The target is a Uma2 family endonuclease from Pseudomonadota. The site lies mostly on its beta strands and neighboring loops, where hydrophobic side chains sit among charged ones.

Target sequence: MTALRKLTETYTYADYLTWDDEVRGELIEGVFYDMTPAPSFRHQDVAGGVYAQLRTKLRGKPCKPYVSPVDVLLLNEDREDGKARNVVQPDVLIVCDRSKVTDKAMRGPPDWALEVLSPSTSRKDQIKKLDLYERAGVREYWLLHPVERVLTVYTRIDDGRYGRPQVLEAIGSTALGILPEVLIDWAEIFDDEAPTPDERSTDA

Starting minibinder, 79 residues: MIEADSPEELREKVREELKGRKTPDASALRKFLVMYEAFVGDDFDEQEEFIEELREFFEGDEEAEEKLDEIEERLRERR

Folding the sequences together gives this model.
Amino acid sequence: MTALRKLTETYTYADYLTWDDEVRGELIEGVFYDMTPAPSFRHQDVAGGVYAQLRTKLRGKPCKPYVSPVDVLLLNEDREDGKARNVVQPDVLIVCDRSKVTDKAMRGPPDWALEVLSPSTSRKDQIKKLDLYERAGVREYWLLHPVERVLTVYTRIDDGRYGRPQVLEAIGSTALGILPEVLIDWAEIFDDEAPTPDERSTDA
Amino acid sequence: MIEADSPEELREKVREELKGRKTPDASALRKFLVMYEAFVGDDFDEQEEFIEELREFFEGDEEAEEKLDEIEERLRERR
């Protein structure tokens, strides 16, 4: 069924919840972004792989990972869930304040979020998502280009904004800034051979 | 493994990586462009400046220059 995208340009979470169960997407400032087509297997390998590693490494710890689809309501403060105009579904998230999580939705920003880029994501849409996460208070935001294996990391700094991003290759391992003891092993996710130990560190 | 906190640092580290002496394949060059785009976005002039910097490094290397031409053409198609 075509989600009857009304001629109105903006919607709320209440509107979204009335739509056909097959319709899936995000609301950013009330504008609907359709995500009904399934992501590629490559997207699933990356997002699912990251989630699997986090699930294991965070077992028994206060912070908990979730994987899409889950609904996250941002910039809604104390308003009823149905009034939310920012509803996102990060590919993977970590939340450390578990009181934000209800059975149906998370209320407020995760501490960490990962978005795995799809071929259809425009730079304009990337900037809108980045601005939303920054304003909402997501402490650390990872944006992964899965084909070229480029990771962009945005981290909140003392003034509550994101600083300059860090840009790196998604090879070897990358530590989470919010949880430096937690490393994502890219070799496992992308089925690389086991990395050779760093010879600089072993020559001493 | 390249990691950078600014477009200037990225340019230096890419140059250091390329001192490994082989013409990189097109995939490596696309990766460098994607990394630079993370800093400068859709600023075509900045992206072209980076491509020209790579051309200077590979001056006289016809294979590398052809790969850079292909990459630049695709960038223009996305404008």
């Amino acid at each position: 069924m075509t989600a009857l995208r009304k001629l109105t340009e903006t919607y709320t979470y209440a509107d979204y919840l009335t739509w056909d169960d097959e319709v899936r997407g995000e609301l950013i400032e009330g504008v609907f972004y359709d995500m009904t087509p399934a992501p590629s297997f490559r997207h699933q390998d990356v997002a699912g792989g990251v989630y699997a590693q986090l699930r294991t490494k965070l077992r028994g710890k206060p912070c908990k990972p979730y994987v899409s689809p889950v609904d996250v309501l941002l910039l809604n403060e104390d308003r009823e869930d149905g009034k939310a105009r920012n509803v996102v579904q990060p590919d993977v998230l970590i939340v450390c304040d578990r009181s934000k999580v209800t059975d149906k939705a998370m209320r407020g920003p995760p501490d960490w979020a990962l978005e795995v880029l799809s071929p259809s994501t425009s730079r304009k849409d990337q900037i809108k998502k980045l601005d939303l996460y920054e304003r909402a208070g997501v402490r650390e935001y990872w944006l992964l280009h899965p084909v070229e294996r480029v990771l962009t990391v945005y981290t909140r700094i003392d003034d509550g904004r994101y600083g300059r991003p860090q840009v790196l290759e998604a090879i070897g391992s990358t530590a989470l800034g919010i949880l430096p003891e937690v490393l994502i092993d890219w070799a496992e996710i992308f089925d690389d051979e086991a990395p050779t130990p760093d010879e600089r560190s072993t020559d001493a | 493994m390249i990691e950078a906190d600014s477009p200037e640092e990225l340019r230096e580290k890419v140059r250091e990586e390329l001192k490994g002496r082989k013409t990189p394949d097109a995939s490596a060059l696309r990766k460098f462009l994607v990394m630079y785009e993370a800093f400068v976005g859709d600023d075509f002039d900045e992206q072209e400046e980076f491509i020209e910097e790579l051309r200077e490094f590979f001056e006289g290397d016809e294979e590398a220059e052809e790969k850079l031409d292909e990459i630049e053409e695709r960038l223009r198609e996305r404008r």

At the outset, the binder's N-terminal loop pairs its backbone with target Val167 and Glu169, while its second helix covers target Val150 and Val167. Every residue numbered above 100 belongs to the target. All structures and effects on binding here are computed rather than measured. Each mutant is compared with the parent, the best design so far.

What does M1G do at the binder's N-terminus?

Prediction: The substitution is predicted to be beneficial. Met1 rests against target Ile171, whereas Gly1 only grazes Ile171 and Glu169. Target Glu148 trades a salt bridge with binder Arg30 for a backbone hydrogen bond with Lys31. These contacts do not clearly explain the gain. M1G is carried forward.

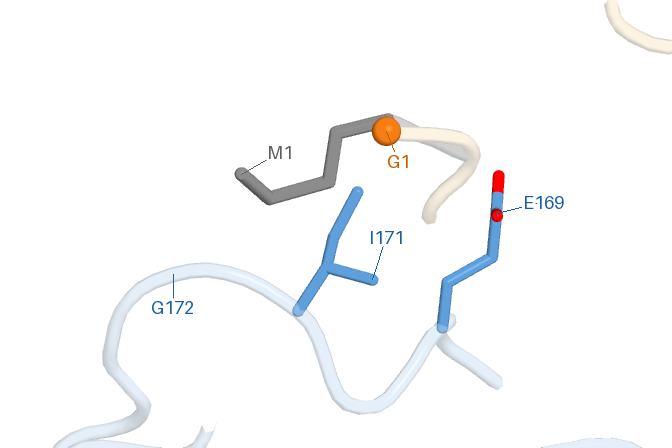
M1G near target Glu169, Ile171 and Gly172, with the old side chain gray, the new one orange and target residues blue. Each close-up shows one of several predicted models, with close polar atoms joined by dashes; a bond that most other predictions lack is treated as absent in the text.

How does A38D fare in helix 2?

Prediction: It is predicted to be strongly deleterious. Ala38 sits against target Val167. Asp38 instead forms a salt bridge with Arg123 and hydrogen bonds with His145 and Thr152, while binder Met35 loses touch with Glu169. Burying a charge beside a hydrophobic patch probably costs more than the new bonds repay.

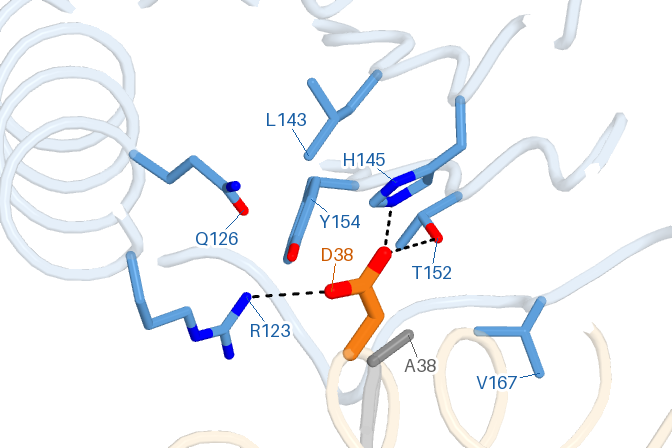
A38D among target residues including Arg123, His145, Thr152 and Val167.

What about D25P, in the loop before helix 2?

Prediction: Predicted affinity is lower. Neither residue keeps a contact with the target, although Glu148 switches from binder Lys31 back to Arg30. Proline may constrain the loop that positions the helix, but the contacts leave the cause open.

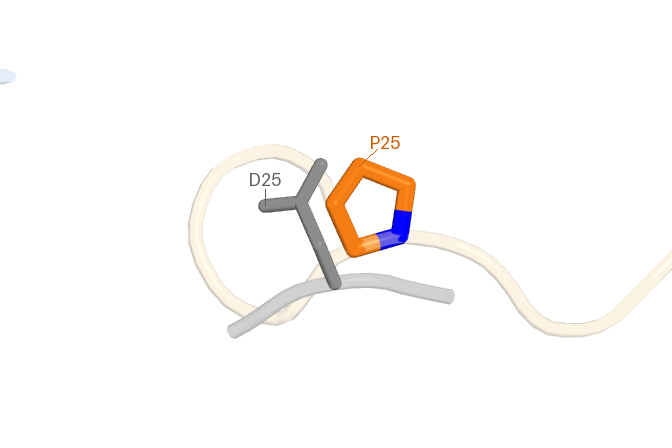
D25P, with no target residue close enough to draw.

What happens with I2Y, in the N-terminal loop?

Prediction: The result is a large predicted loss. Tyr2 retains the packing and backbone hydrogen bonds that Ile2 makes with target Glu169, so its own contacts offer no explanation. Elsewhere, salt bridges form with target Arg164 and Glu148, but binder Met35 leaves Glu169 and Lys31 loses its bond to Glu148. The bulky ring may disturb how loop and helix fit together.

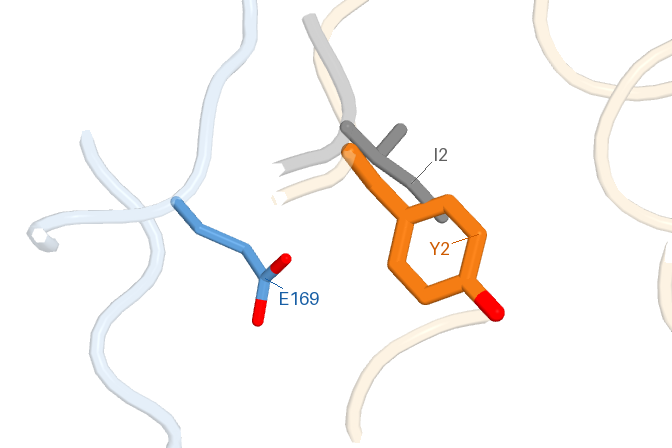
I2Y beside target Glu169.

How does E3V affect the same loop?

Prediction: This mutant is computed to be favorable. In the parent, Glu3 lies against target Leu168 alone, while Val3 meets both Leu168 and Gln166. Valine is hydrophobic and favors an extended backbone, which plausibly suits a segment running alongside a strand. The parent now carries M1G and E3V.

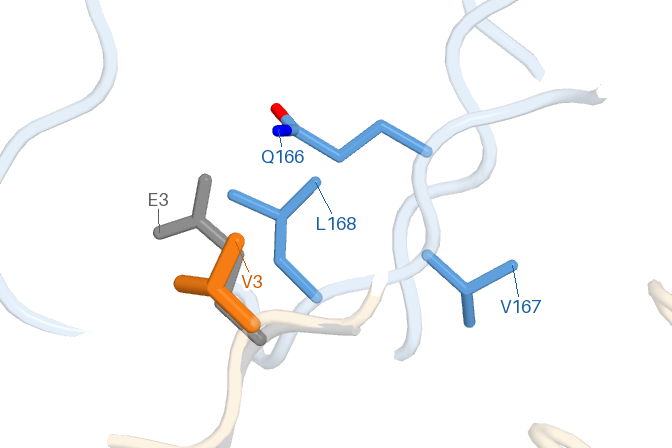
E3V with target Gln166, Val167 and Leu168.

What follows from M35V, in helix 2?

Prediction: Predicted affinity is much lower. Met35 spans target Val150, Val167, Leu168 and Glu169, but Val35 reaches only the valines. The binder shifts, losing the backbone pairing of Ile2 with Glu169 and the contacts of Val3 and Asp5 with Gln166. Methionine's reach seems to help seat both helix and loop.

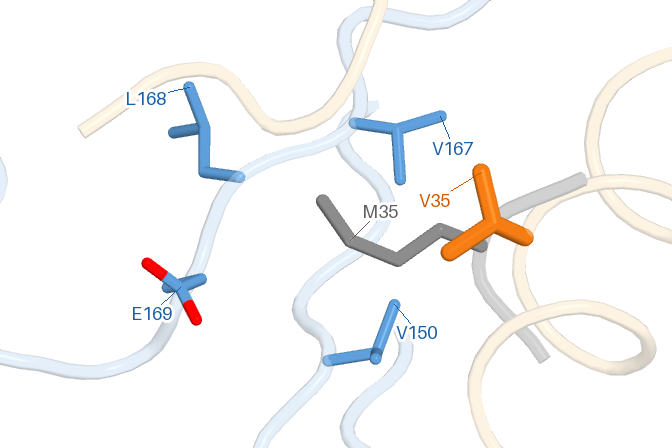
M35V with target Val150, Val167, Leu168 and Glu169.

What is the effect of I2T?

Prediction: It is predicted to be very harmful. Thr2 gives up the backbone hydrogen bonds to target Glu169 and only brushes Gln166, Val167 and Leu168. Binder Val3 also parts from Gln166, and Met35 from Leu168. Threonine is branched like isoleucine, but being smaller and polar, it may hold the loop less well.

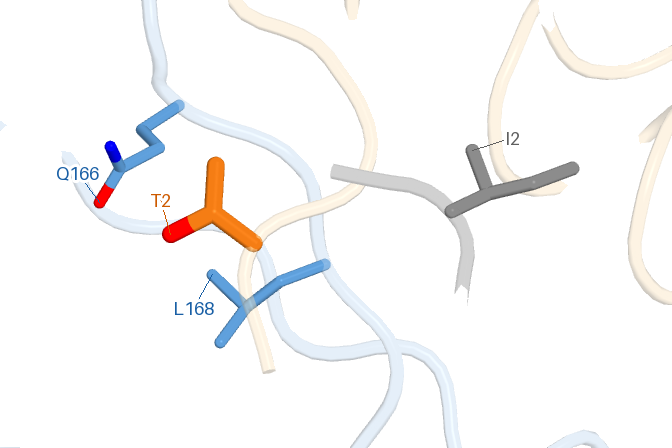
I2T near target Gln166 and Leu168, with the old binder laid onto the new pose.

Does A28I, in helix 2, change anything?

Prediction: The substitution is predicted to be neutral. Neither side chain has a lasting contact with the target, which may be why the added bulk matters little. Binder Ala38 picks up target Thr152 as Arg30 leaves Glu148. The parent keeps Ala28.

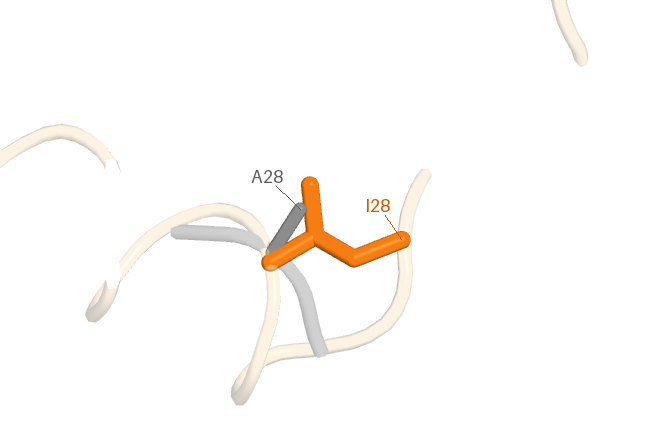
A28I, with no target residue near enough to show.

How does G41L do, in the loop after helix 2?

Prediction: It is computed to be unfavorable. Gly41 scarcely reaches target Arg123, whereas Leu41 and neighboring Asp42 both lean on target Ile127. The added contacts do not account for the loss.

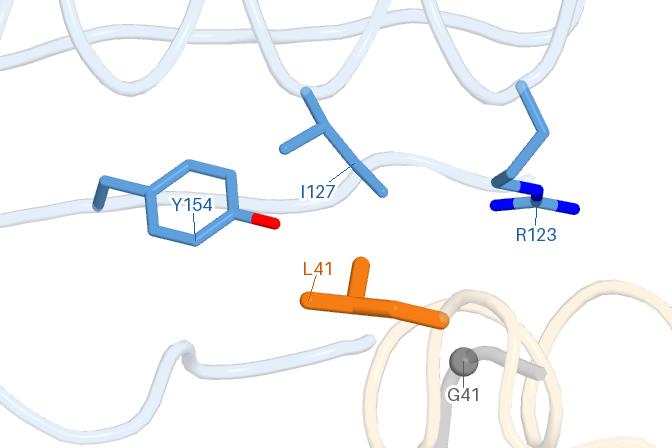
G41L with target Arg123, Ile127 and Tyr154.

And G41Q, at the same position?

Prediction: This one is predicted to be harmless, with no clear gain, and Gly41 stays. Gln41 also reaches target Ile127, and salt bridges link binder Glu37 to Arg123 and Arg30 to Glu148. Glycine thus appears dispensable, and this spot may accept a polar side chain more readily than leucine.

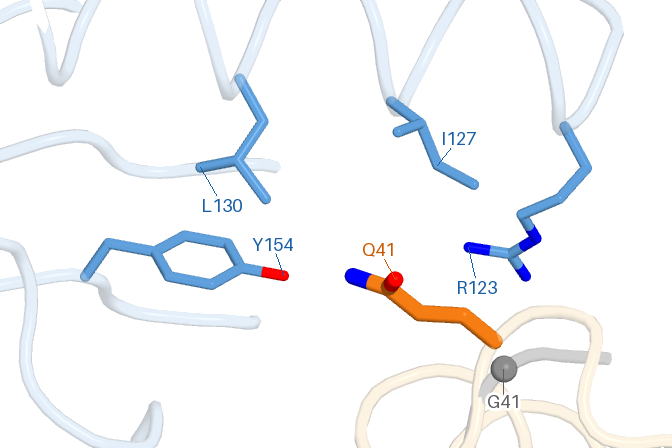
G41Q with target Arg123, Ile127, Leu130 and Tyr154.

What does a positive charge do in I2K?

Prediction: It brings a large predicted loss. Lys2 lies against target Leu168 instead of bonding with Glu169. The backbone pairing slips by one residue, so binder Gly1 now pairs with Glu169 and Val3 with Val167. A charged side chain apparently cannot hold the original register, even with a glutamate nearby.

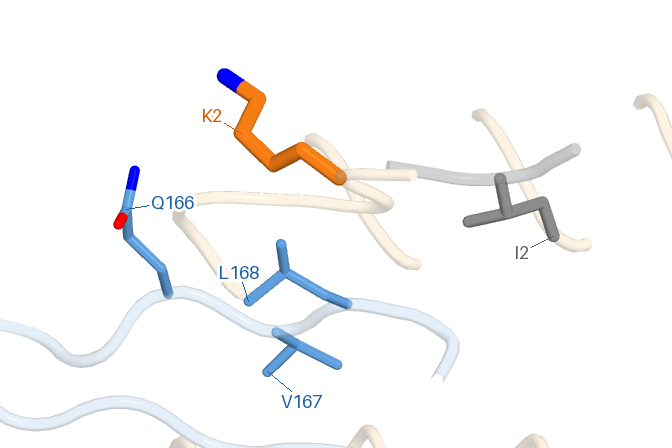
I2K near target Gln166, Val167 and Leu168, with the old binder overlaid on the new pose.

How does the I2M mutant compare?

Prediction: Predicted affinity is lower. Met2 preserves isoleucine's packing and hydrogen bonds with target Glu169, though binder Arg30 comes away from Glu148. A flexible hydrophobic chain seems enough to maintain the pairing, but may fit less snugly.

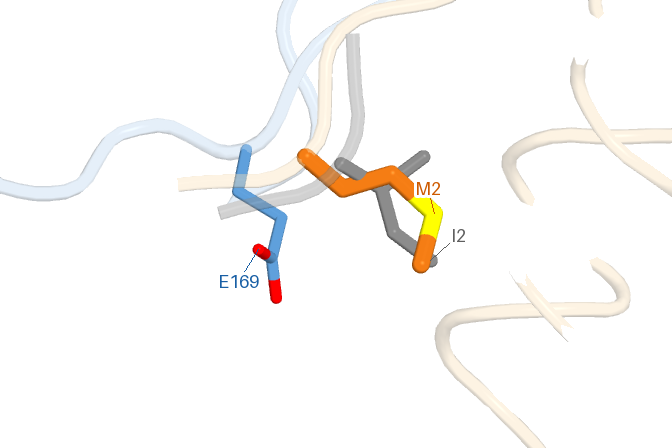
I2M next to target Glu169.

What comes of E37Y, in helix 2?

Prediction: The substitution is predicted to be deleterious. Glu37 and Tyr37 both make only glancing contact with target Arg123, so the contacts reveal little. Removing a negative charge near that arginine may contribute.

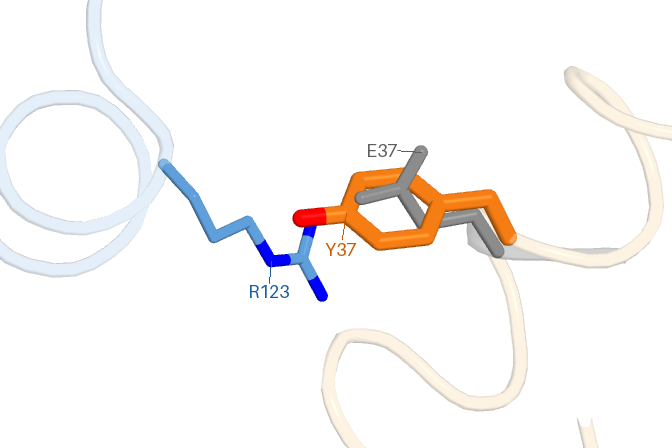
E37Y beside target Arg123.

Where does I2N leave the design?

Prediction: It is computed to be highly unfavorable. Asn2 loses the bonds to target Glu169 and merely skims Gln166, Val167 and Leu168. Binder Val3 pairs with Val167, and Asp5 loses its hydrogen bond to Gln166. As with lysine, a polar residue seems to let the loop slide.

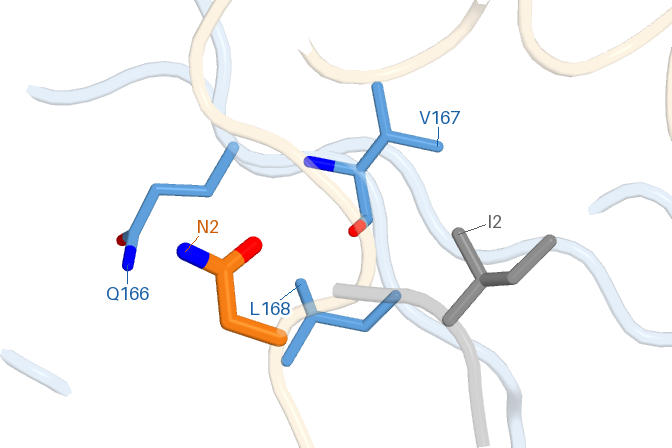
I2N near target Gln166, Val167 and Leu168, with the old binder superposed on the new pose.

What does proline do in I2P?

Prediction: Predicted affinity is far lower. Pro2 still touches target Glu169, but the backbone hydrogen bonds vanish, as do the contacts of binder Asp5 with Gln166 and Pro7 with Arg164. Proline lacks an amide hydrogen, which probably prevents the pairing.

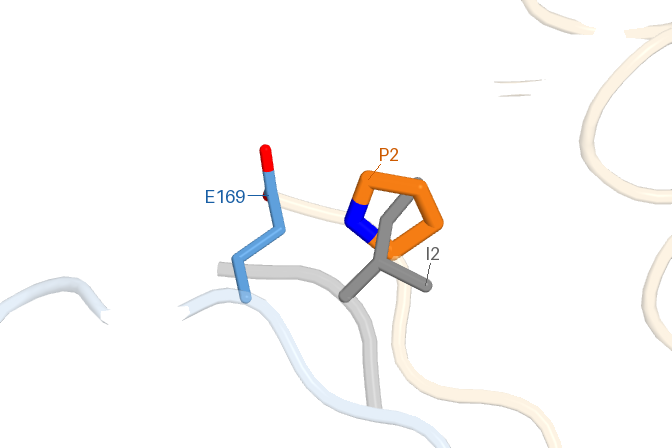
I2P alongside target Glu169.

How does the charge reversal E8K play out in helix 1?

Prediction: It is predicted to be harmful. Glu8 forms a salt bridge with target Arg164, while Lys8 finds no stable partner on the target. Losing that attraction is the likely cause.

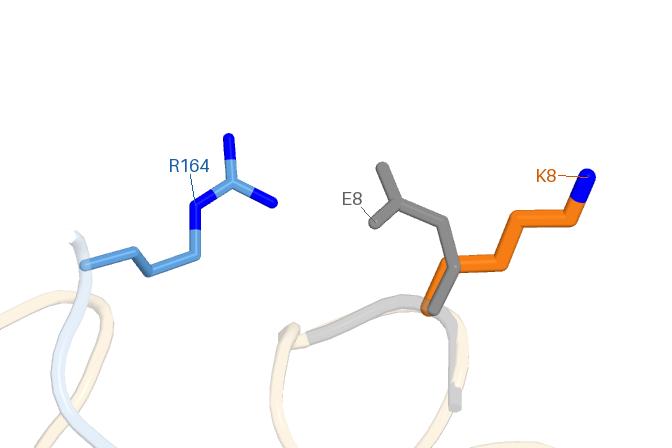
E8K near target Arg164.

What about I2V, which removes one carbon?

Prediction: The outcome is a predicted loss. Val2 keeps the packing and backbone pairing with target Glu169 but drops a further hydrogen bond to it, and binder Pro7 leaves Arg164. Like methionine, valine costs less than the polar, aromatic or proline replacements, suggesting a preference for a hydrophobic chain of isoleucine's shape.

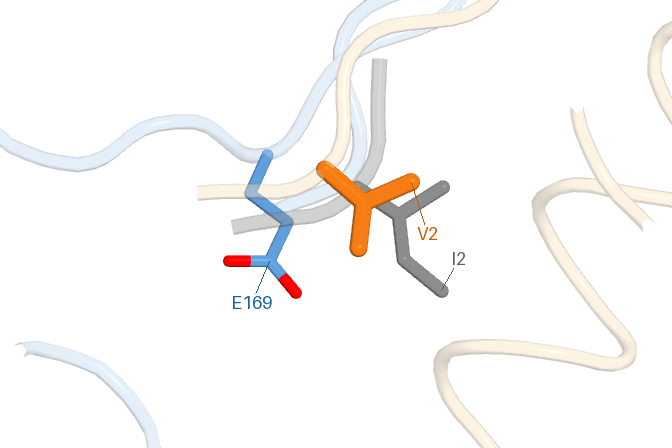
I2V with target Glu169.

How does D5W affect the N-terminal loop?

Prediction: This mutant is computed to be unfavorable. Asp5 hydrogen bonds to target Gln166, whereas Trp5 rests against it, and binder Pro7 and Phe39 both lose contact with Arg164. The large ring appears to be a poor exchange for the polar bond.

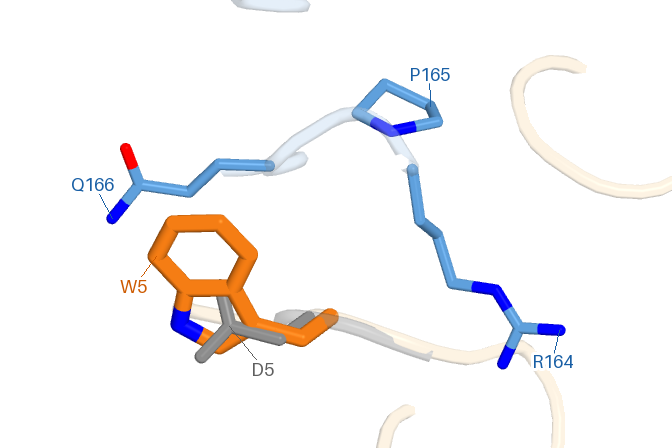
D5W with target Arg164, Pro165 and Gln166.

Which design is best overall?

The mutant carrying M1G and E3V comes out ahead, with higher predicted affinity than the start and a confidently modelled interface.

Final sequence: GIVADSPEELREKVREELKGRKTPDASALRKFLVMYEAFVGDDFDEQEEFIEELREFFEGDEEAEEKLDEIEERLRERR

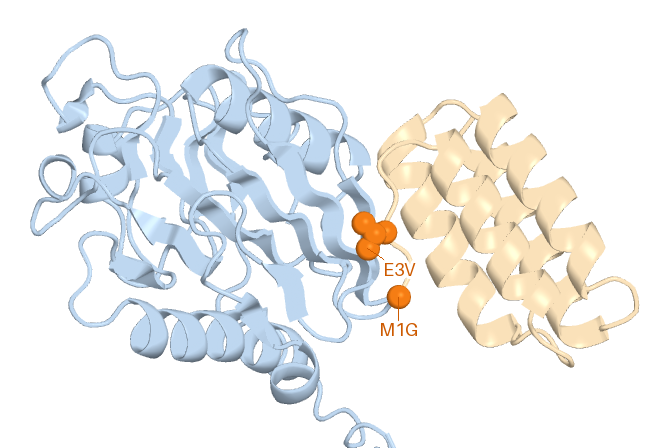
The final complex, with the target pale blue, the binder pale orange and the M1G and E3V positions as orange spheres.

What does this target want from a binder?

The predictions favor an extended segment whose backbone pairs with target Glu169 and Val167 through binder Ile2 and Ala4. Isoleucine outperforms every replacement tried at position 2. Around it, they favor glycine at position 1, valine at 3 against target Gln166 and Leu168, a hydrogen-bonding aspartate at 5, and a negative charge at 8 facing Arg164.

On helix 2, binder Val34, Met35, Ala38 and Phe39 cover the patch around target Val150 and Val167, with a long hydrophobic side chain preferred at 35 and a small nonpolar one at 38. Binder Lys31 adds a salt bridge to Glu169.

The predictions disfavor disturbing the backbone pairing, shortening Met35, placing aspartate at 38 or reversing the charge at 8. They also go against Pro25 and the bulky Trp5, Tyr37 and Leu41 in the binder. New contacts alone do not ensure a predicted gain.